# Fitting an antibody to ribosomal protein bS16

How does an antibody grip a surface where acidic and basic side chains lie among aromatic and aliphatic ones? Covering a nonpolar patch can also strip water from a nearby charge, which then needs a new partner. Small ribosomal subunit protein bS16, from Moorella thermoacetica, poses this problem across its strands and a neighboring helix.

Target: MATKIRLKRMGAKKAPFYRLVVADSRSPRDGRVVEEIGYYNPVKQPVEIKVDEEKALHWLTTGAQPSETVRALLKKAGVWQKYIAAREAK

Starting antibody Fv: VH: QITLKESGPTLVKPTQTLTLTCSFSGFSLSTLGVQVGWIRQPPGKALEWLALIYSNGIKSHTTSLKTRLTISKDTSKNQVVLTMTNMDPVDTATYYCARIDYRSSGSYRGVDIWGQGTTVTVSS VL: ELVLTQPPSVSAAPGQKVTISCSGSSSNIENMSVSWYQQLPGTAPKLLIYDDDRRPSGIPDRFSGSKSGTSATLGITGLQTGDEADYYCGTYDFDISLEVFGGGTELTVL

The predicted pose of the binder on its target:
């Protein structure tokens, strides 16, 4: 089974807000979210990124595949670097 | 159709270890997005999360009790077990088994199934 | 102080409307889904509202939920004596990485 970590758009048309979600890849874009692991508010100053580090690391280490945008957010939050370190230690 | 039932001792002495078992039916903890855990409520007081366990073995524990709590699962028996060490009279409470299921509509559903609860008295 | 703050009690007469507030922060209520639970005397809680404003099957539409900023509100219209219960809000908090409950609100129907 393949799982993905993607952004789920919330918020108003001109006030975007996103949740970072784990989803079943066999059900793309139909909203079959299995867990919410963070949020991203691009219109706040400063930009707000929150990630549940333990949940995110767990899903990443068990094979969930983040979108390119989610990977960039995880990198900004410092979580991606911890994931890479965990993979290299095996 | 979906049920959770708590079992274990109703009276323990101070310093003893409490072990509670949640037996459930109508769903599998192997399903992604499903969590089962424990909530307690001292008499006349608020609900307090204790611990949660996921299908993949991830656990979370309330910070104040983390060193006293162990949560585990047996997926083949449809059971989740809570162990709480060094019991004290202030731990007297009703203990509930609880399910969270994120899968419906892609939305957080909160605790959608509650057990009946089991009252545990810690008496010196 | 609790992560989620509720008034300890509220009261109103049968047939009236009451609201119960749940105050939190951007790490929880503002950005995460809120649920509400009803606990009738001597019973286990049950899910009343989820995802801020949705009702599970079997919950009458006189129960409603809403959210503005860091505050969530449970509304109950057409109050009945059977609505006397404790009401709890719940959500996830990203700062402490835990599910949390509010302190509960005791509803009395006079």
């Amino acid at each position: 089974m393949a799982t993905k970590i993607r952004l789920k758009r919330m918020g108003a048309k001109k006030a975007p807000f996103y949740r970072l979600v784990v989803a079943d890849s066999r059900s793309p874009r139909d909203g079959r979210v299995v867990e919410e692991i963070g949020y991203y508010n691009p219109v706040k100053q400063p930009v707000e990124i929150k990630v549940d580090e333990e949940k995110a690391l767990h899903w990443l280490t068990t094979g969930a595949q983040p979108s390119e945008t989610v990977r960039a957010l995880l990198k900004k939050a410092g979580v991606w670097q911890k994931y890479i370190a965990a993979r290299e230690a095996k | 159709q979906i049920t959770l039932k708590e079992s274990g001792p109703t009276l323990v002495k101070p310093t003893q270890t409490l072990t509670l078992t949640c037996s459930f039916s109508g769903f599998s903890l192997s399903t992604l997005g499903v969590q089962v855990g424990w909530i307690r409520q001292p008499p006349g007081k608020a609900l307090e999360w204790l611990a949660l366990i996921y299908s993949n073995g991830i656990k979370s524990h309330t910070t104040s009790l983390k060193t006293r709590l162990t949560i585990s699962k047996d997926t083949s028996k449809n059971q989740v077990v809570l162990t709480m060490t060094n019991m004290d009279p202030v731990d007297t409470a009703t203990y509930y088994c609880a399910r969270i299921d994120y899968r419906s509509s892609g939305s957080y559903r909160g605790v959608d199934i509650w057990g009946q609860g089991t009252t545990v008295t810690v008496s010196s | 102080e609790l992560v989620l703050t509720q008034p300890p009690s509220v009261s109103a007469a049968p047939g009236q409307k009451v609201t119960i507030s749940c105050s939190g922060s951007s790490s929880n209520i503002e950005n995460m889904s809120v649920s509400w639970y009803q606990q009738l005397p001597g019973t286990a809680p049950k899910l009343l509202i989820y995802d801020d404003d949705r009702r599970p099957s079997g919950i009458p539409d006189r129960f409603s939920g809403s959210k503005s900023g860091t505050s969530a509100t449970l509304g109950i219209t057409g109050l009945q004596t059977g609505d006397e219960a404790d009401y709890y809000c719940g959500t996830y908090d990203f700062d402490i990485s835990l599910e949390v409950f509010g302190g509960g609100t005791e509803l009395t129907v006079l």

Numbering is sequential along each chain and follows no antibody scheme. Every structure and shift in binding here is computed rather than measured. Each variant is made from the running best, initially the starting design.

## 1. Light-chain N31F and M32L

Is predicted binding preserved, improved or reduced following these changes?

Result: Preserved, so the starting design stays. CDR-L1 trades an amide for an aromatic ring and methionine for leucine. Neither design settles into a reliable pose, so contacts cannot explain the tie.

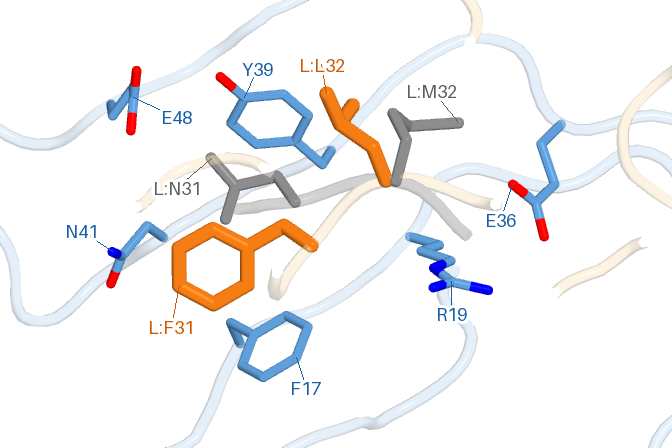
Light-chain N31F and M32L near target F17, R19 and Y39, with old side chains gray, new ones orange and target residues blue. Here and below, any dashes link polar atoms that lie close in one sampled model; a bond that most other predictions lack is treated as absent in the text.

## 2. Heavy-chain Y54H and light-chain F94S

True or false: this pair strengthens predicted binding.

Result: False; modelled binding gets weaker. CDR-H2 takes a smaller ring and CDR-L3 loses one altogether. Lost aromatic surface may be the cost, though no dependable pose supports that inference.

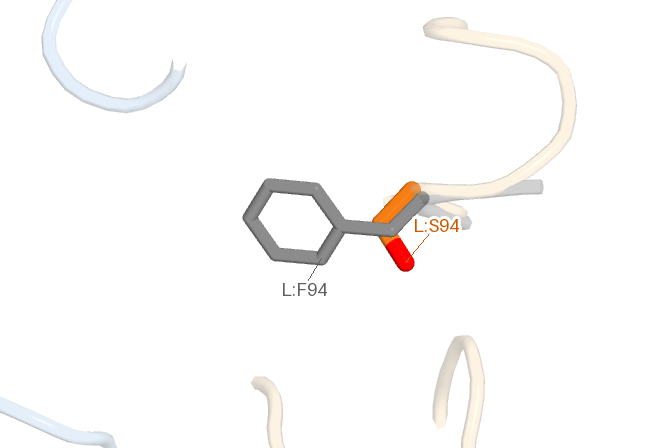
Light-chain F94S, with the old binder laid onto the new pose and no target residue close enough to draw.

## 3. Heavy-chain Q35Y and light-chain Y92D

Can this variant out-bind the running best in the predictions?

Result: No, it falls short. CDR-H1 gains a bulky ring, while CDR-L3 exchanges one for a short acid. The antibody's placement is too uncertain to blame either.

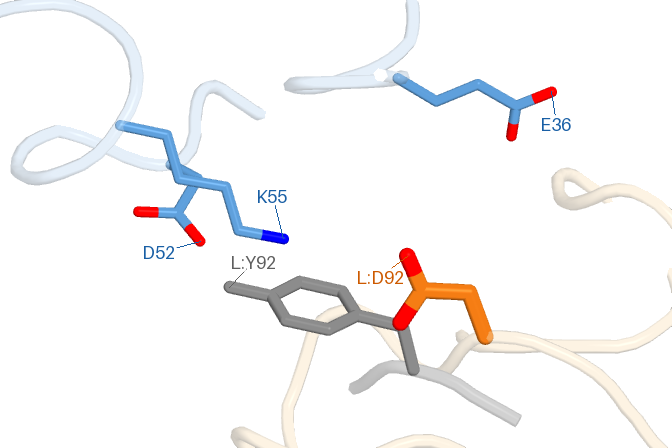
Light-chain Y92D with target E36, D52 and K55.

## 4. Light-chain S26I and E30Q

What is the call on these changes: keep, cut or indifferent?

Result: Cut; computed binding worsens. CDR-L1 loses a hydroxyl and a negative charge. Either could matter against a charged surface, but the pose remains unresolved.

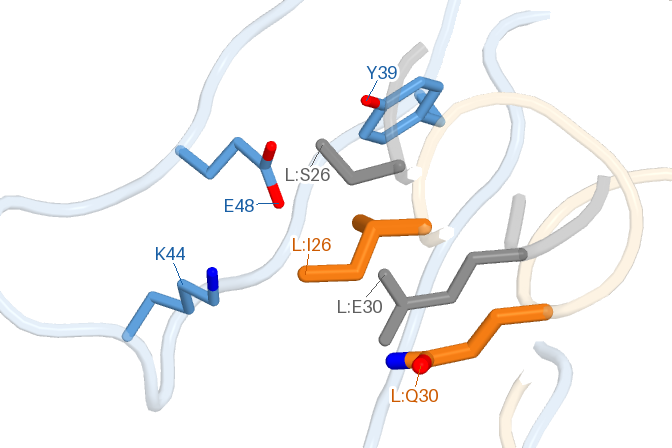
Light-chain S26I and E30Q with target Y39, K44 and E48.

## 5. Heavy-chain L32W and G106Y

Does this pair undermine the running best's predicted binding?

Result: Yes, it does. Large rings enter CDR-H1 and CDR-H3, the latter replacing a flexible glycine. Crowding or loop strain is plausible, with no trustworthy contacts to confirm either.

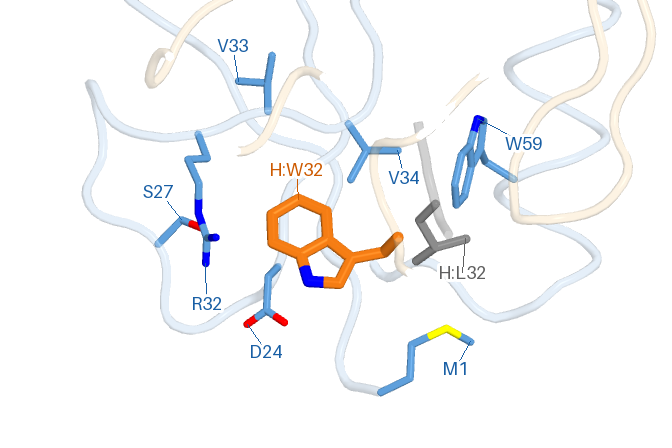
Heavy-chain L32W with target M1, V33, V34 and W59.

## 6. Heavy-chain S60Y

Is modelled binding preserved, improved or reduced by this change?

Result: Preserved, and the running best stands. Enlarging this CDR-H2 serine to tyrosine leaves the antibody without a well-defined placement.

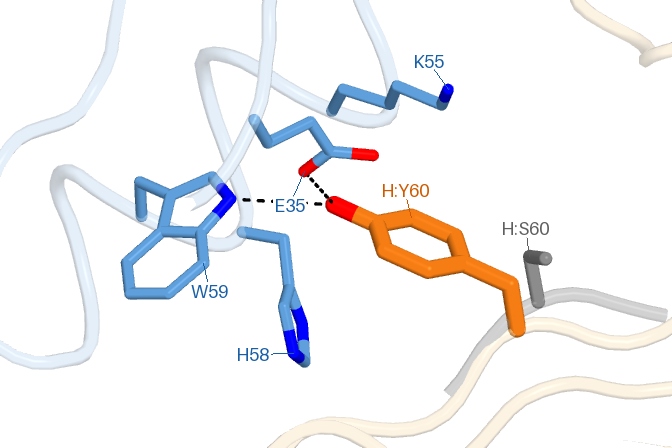
Heavy-chain S60Y near target E35, K55, H58 and W59, with the old binder overlaid on the new pose.

## 7. Heavy-chain L32R and light-chain N31F

True or false: these changes tighten computed binding.

Result: False; it weakens. CDR-H1 gains a positive charge and CDR-L1 a ring. Light-chain N31F also appears in the tie of variant 1, which casts suspicion on the arginine, but its partner differs there and no firm pose settles the matter.

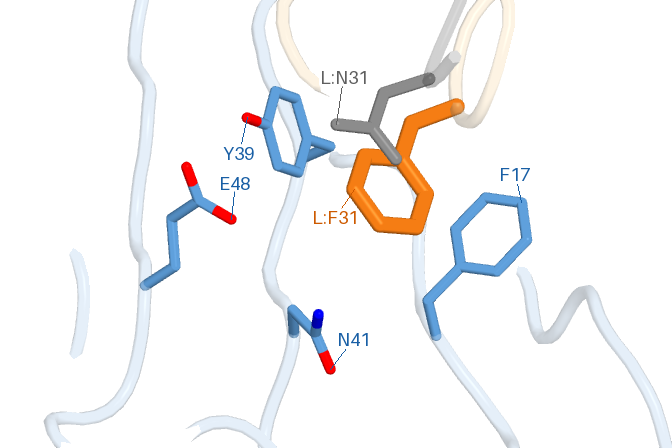
Light-chain N31F with target F17, Y39, N41 and E48.

## 8. Light-chain N31W and M32Y

Is this variant expected to out-bind the running best?

Result: No, it does worse. These CDR-L1 positions accept phenylalanine and leucine in variant 1, so the larger pair may be too bulky. There are still no reliable contacts to consult.

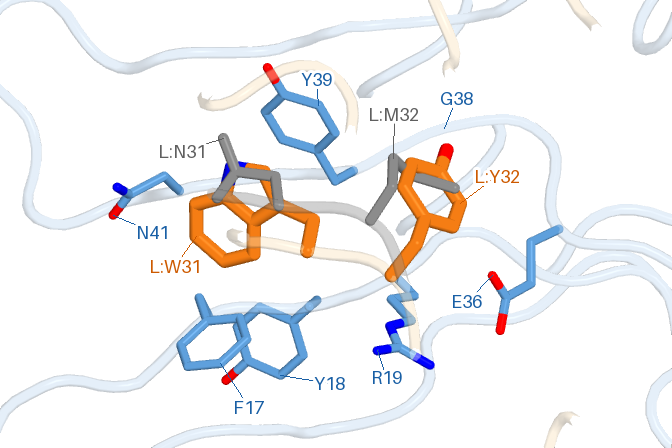
Light-chain N31W and M32Y with target F17, R19, Y39 and N41.

## 9. Heavy-chain I58R and S60Y

Keep, cut or indifferent: what does this pair earn?

Result: Keep; predicted binding improves, and this becomes the running best. A credible pose emerges, with CDR-H2 against the target helix. Heavy-chain R58 forms a salt bridge with target E35 and rests against target K55 and H58, despite the lysine's like charge. Heavy-chain Y60 only grazes target E54.

Since S60Y alone is neutral, the arginine is the likely driver. Its long, positive side chain can pair with an acid as isoleucine cannot.

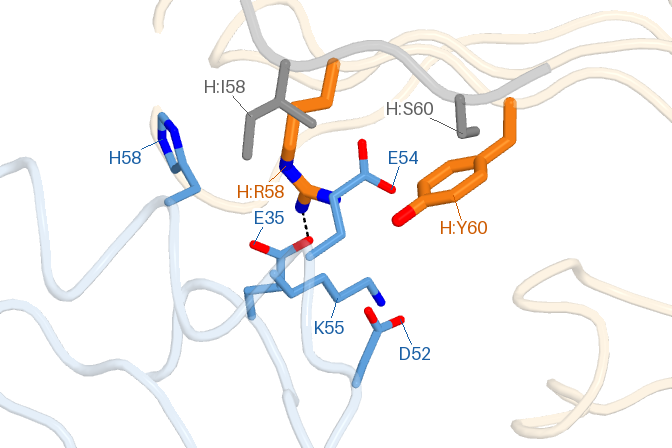
Heavy-chain I58R and S60Y with target E35, E54, K55 and H58.

## 10. Heavy-chain N56D and light-chain F94Y

Do these changes undermine what the running best does well?

Result: No, they build on its modelled binding, and both are carried forward. In CDR-H2, heavy-chain D56 retains the asparagine's hydrogen bond to target H58 but loses its packing there. Heavy-chain R58 gains a hydrogen bond to that histidine and stops leaning on target K55.

In CDR-L3, light-chain Y94 covers target I37, G38, Y39 and D52 as phenylalanine does, adding contact with target K50 and a hydrogen bond to the target G38 backbone. A ring with a hydroxyl plausibly suits this partly polar patch, but neither change is tested alone.

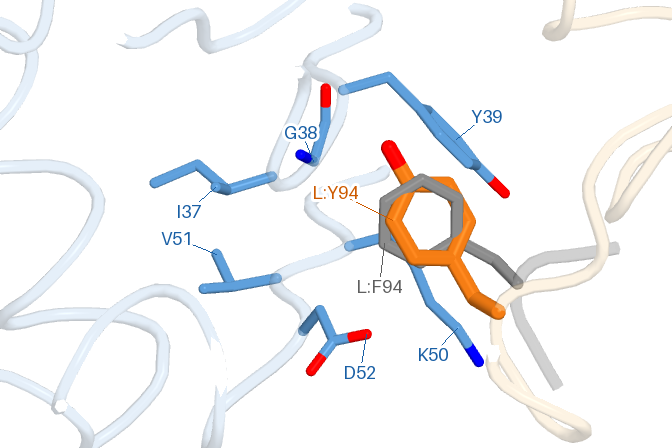
Light-chain F94Y with target I37, G38, Y39, K50 and D52.

## 11. Heavy-chain R109Y

Does this change leave expected binding preserved, improved or reduced?

Result: Preserved, and the change is not adopted. The CDR-H3 arginine has no lasting target contact, whereas tyrosine lies against target E36 and hydrogen-bonds to its side chain and backbone. Heavy-chain Y54 also gains hydrogen bonds. However, heavy-chain Y102 loses its packing against target V34 and E35, so gains and losses may cancel.

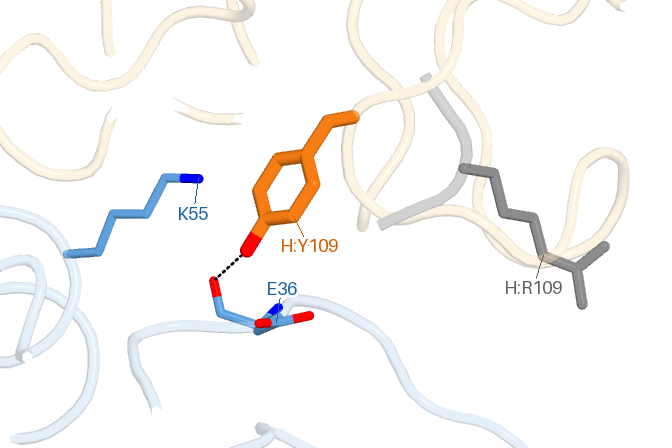
Heavy-chain R109Y near target E36 and K55, with the old binder overlaid on the new pose.

## 12. Heavy-chain R58I

True or false: this change strengthens modelled binding.

Result: False; it becomes far weaker. Isoleucine can supply neither the salt bridge to target E35 nor the hydrogen bond to target H58, and the pose turns uncertain. This single change shows how heavily the prediction depends on heavy-chain R58, even with heavy-chain Y60 present.

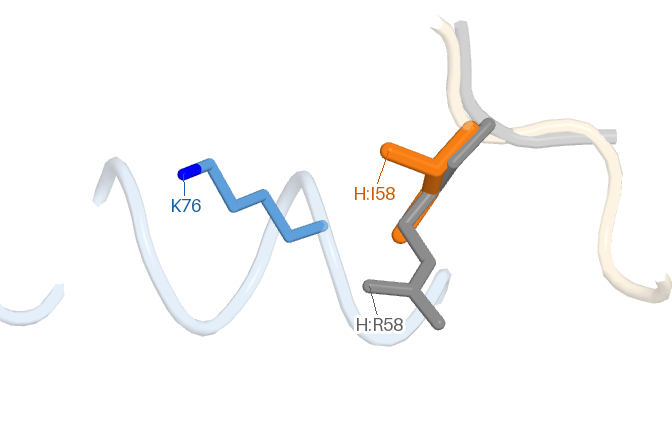
Heavy-chain R58I near target K76, with the old binder overlaid on the new pose.

## 13. Light-chain V34I

Can this variant beat the running best's computed binding?

Result: Yes, it can, and it takes over as the running best. Neither side chain at this CDR-L1 position makes steady contact with the target, so the effect appears indirect, perhaps through packing inside the antibody.

Heavy-chain Y54 gains a hydrogen bond to target K55, while heavy-chain R58 and Y60 settle against target W59 and E54, respectively. Heavy-chain L32 leaves that tryptophan, and light-chain Y94 loses its bond to target G38.

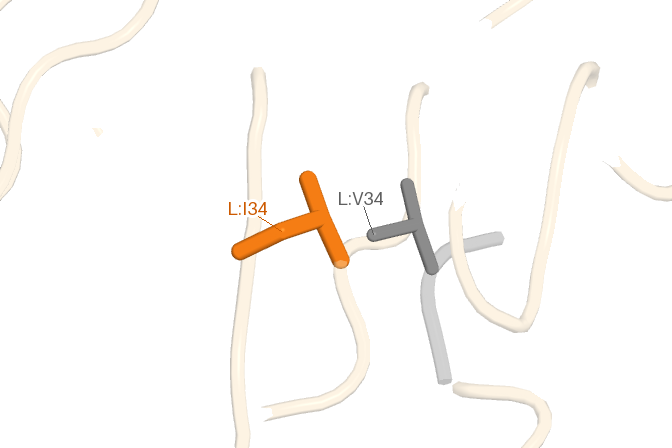
Light-chain V34I, with no target residue close enough to draw.

## 14. Light-chain N28D and Y92K

What is the verdict on this pair: keep, cut or indifferent?

Result: Cut; predicted binding worsens. In CDR-L3, light-chain Y92 hydrogen-bonds to target D52 and K55. Lysine bonds to the target E36 backbone instead and brings positive charge near target K55. In CDR-L1, light-chain D28 turns a glancing contact with target Y39 into packing and a hydrogen bond, but sits near acidic target E48. Either repulsion could outweigh the new bonds.

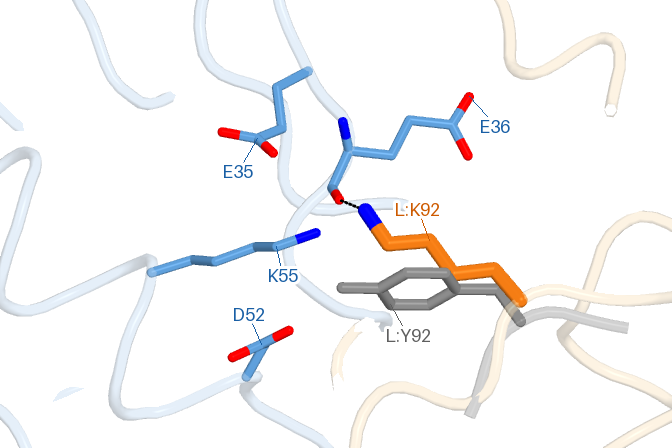
Light-chain Y92K with target E35, E36, D52 and K55.

## 15. Heavy-chain R58E and Y60S

Do these changes undermine the running best's predicted hold on the target?

Result: Yes, severely, and no reliable pose remains. Glutamate puts a negative charge where arginine pairs with target E35, and serine removes the ring resting on target E54. Variant 12 suggests that losing the arginine is enough to explain the drop.

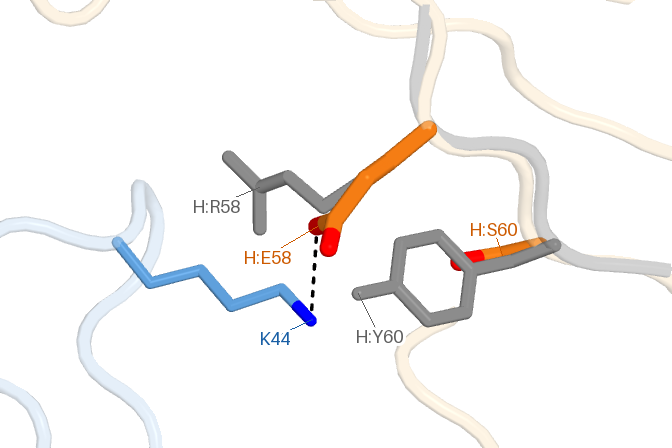
Heavy-chain R58E and Y60S near target K44, with the old binder overlaid on the new pose.

## 16. Heavy-chain R58Q and S107H

Is computed binding preserved, improved or reduced with this pair?

Result: Reduced. Glutamine keeps the hydrogen bond and packing with target H58, but loses the salt bridge to target E35 and contact with target W59. In CDR-H3, heavy-chain position 107 only brushes the target before and after. The missing charge is the likelier cause, although the changes are not separated.

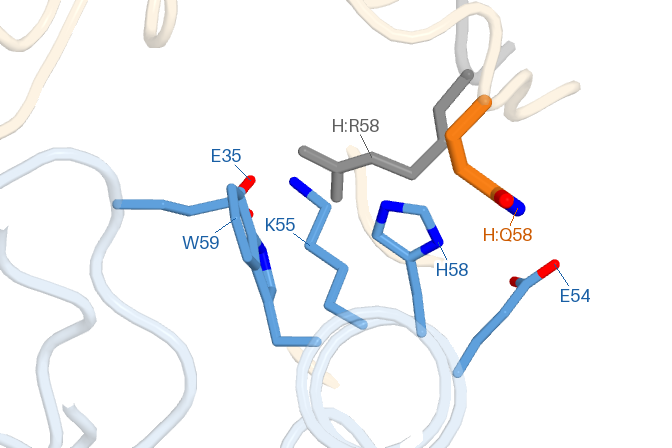
Heavy-chain R58Q with target E35, H58 and W59.

## 17. Heavy-chain R109Y

True or false: with light-chain I34 now in place, this change strengthens predicted binding.

Result: False; it is essentially unchanged, so arginine stays. Tyrosine again reaches target E36, which arginine does not, but heavy-chain Y102 and Y108 lose their own contacts with that residue. CDR-H3 seems merely to redistribute its grip.

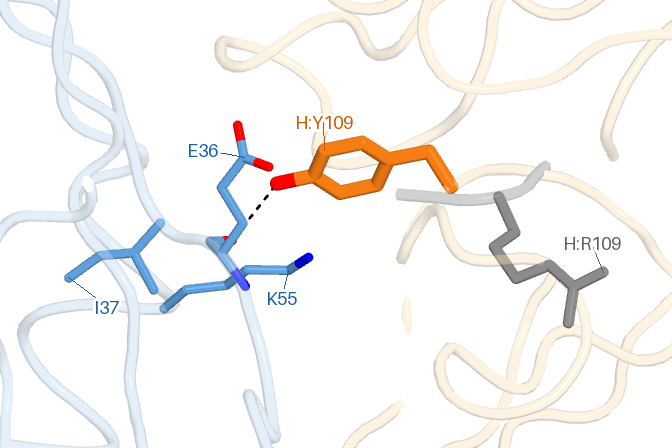
Heavy-chain R109Y near target E36, I37 and K55, with the old binder overlaid on the new pose.

## 18. Heavy-chain D56S

Is this variant predicted to out-bind the running best?

Result: No, it falls short. Aspartate hydrogen-bonds to target H58, which the shorter serine scarcely reaches. Nearby heavy-chain R58 also loses its salt bridge to target E35 and its hydrogen bond to the histidine, despite new contacts forming elsewhere. The aspartate may therefore help hold CDR-H2 where the arginine works best.

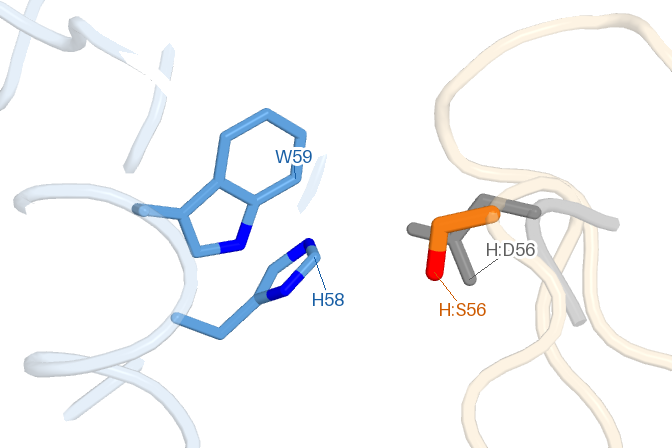
Heavy-chain D56S with target H58 and W59.

## 19. Light-chain N28F and N31I

Keep, cut or indifferent: which call fits these changes?

Result: Cut; modelled binding worsens. Light-chain I31 still lies against target F17 and Y39, and its backbone bonds to target R19, but it lacks the asparagine's hydrogen bonds to target N41 and E48. Light-chain F28 gives up a faint contact with target Y39. The lost polar bonds are a plausible cause, though neither change is isolated.

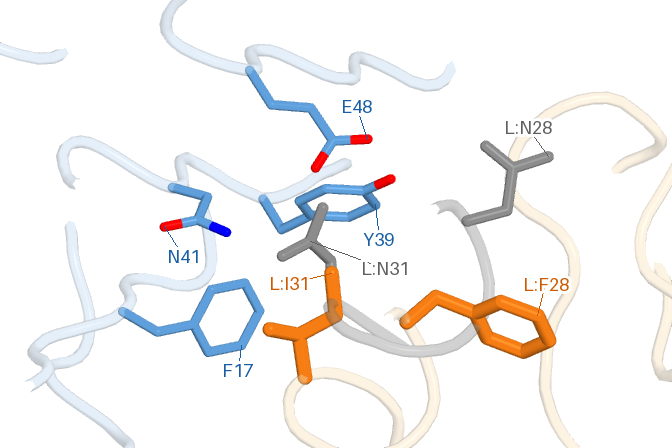
Light-chain N28F and N31I with target F17, Y39, N41 and E48.

## What this target asks of a binder

The best design is variant 13, predicted to bind far better than the start, with moderate confidence in its interface. It carries heavy-chain N56D, I58R and S60Y, plus light-chain V34I and F94Y.

Final design: VH: QITLKESGPTLVKPTQTLTLTCSFSGFSLSTLGVQVGWIRQPPGKALEWLALIYSDGRKYHTTSLKTRLTISKDTSKNQVVLTMTNMDPVDTATYYCARIDYRSSGSYRGVDIWGQGTTVTVSS VL: ELVLTQPPSVSAAPGQKVTISCSGSSSNIENMSISWYQQLPGTAPKLLIYDDDRRPSGIPDRFSGSKSGTSATLGITGLQTGDEADYYCGTYDYDISLEVFGGGTELTVL

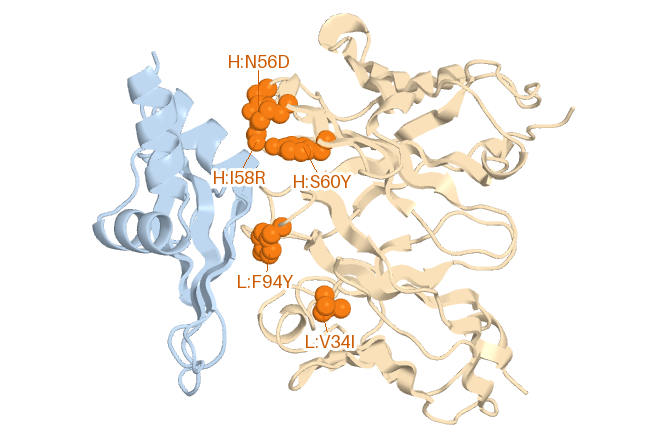
The whole final complex, with the target pale blue, the binder pale orange and side chains that differ from the start as orange spheres.

The predictions most clearly favor arginine at heavy-chain 58, spanning target E35, H58 and W59, supported by a side chain at heavy-chain 56 long enough to hydrogen-bond to the histidine. They also prefer isoleucine to valine at light-chain 34, just outside the contact surface.

Tyrosines supply much of the remaining modelled interface. Heavy-chain Y54 meets target E35 and K55, heavy-chain Y102 covers target V34 through E36, light-chain Y92 bonds to target D52 and K55, and light-chain Y94 lies over target I37 through Y39. Around them, light-chain E30 and D95 pair with target K44 and K50, and light-chain N31 bonds to target N41 and E48.

The predictions argue against removing the positive charge at heavy-chain 58 or shortening heavy-chain 56. Less firmly, because the evidence comes from paired changes, they disfavor either charge at light-chain 92 and offer no reward for hydrophobic replacements at light-chain 31. Overall, they favor side chains that combine packing with a matched polar partner while leaving the key CDR-H2 contacts intact.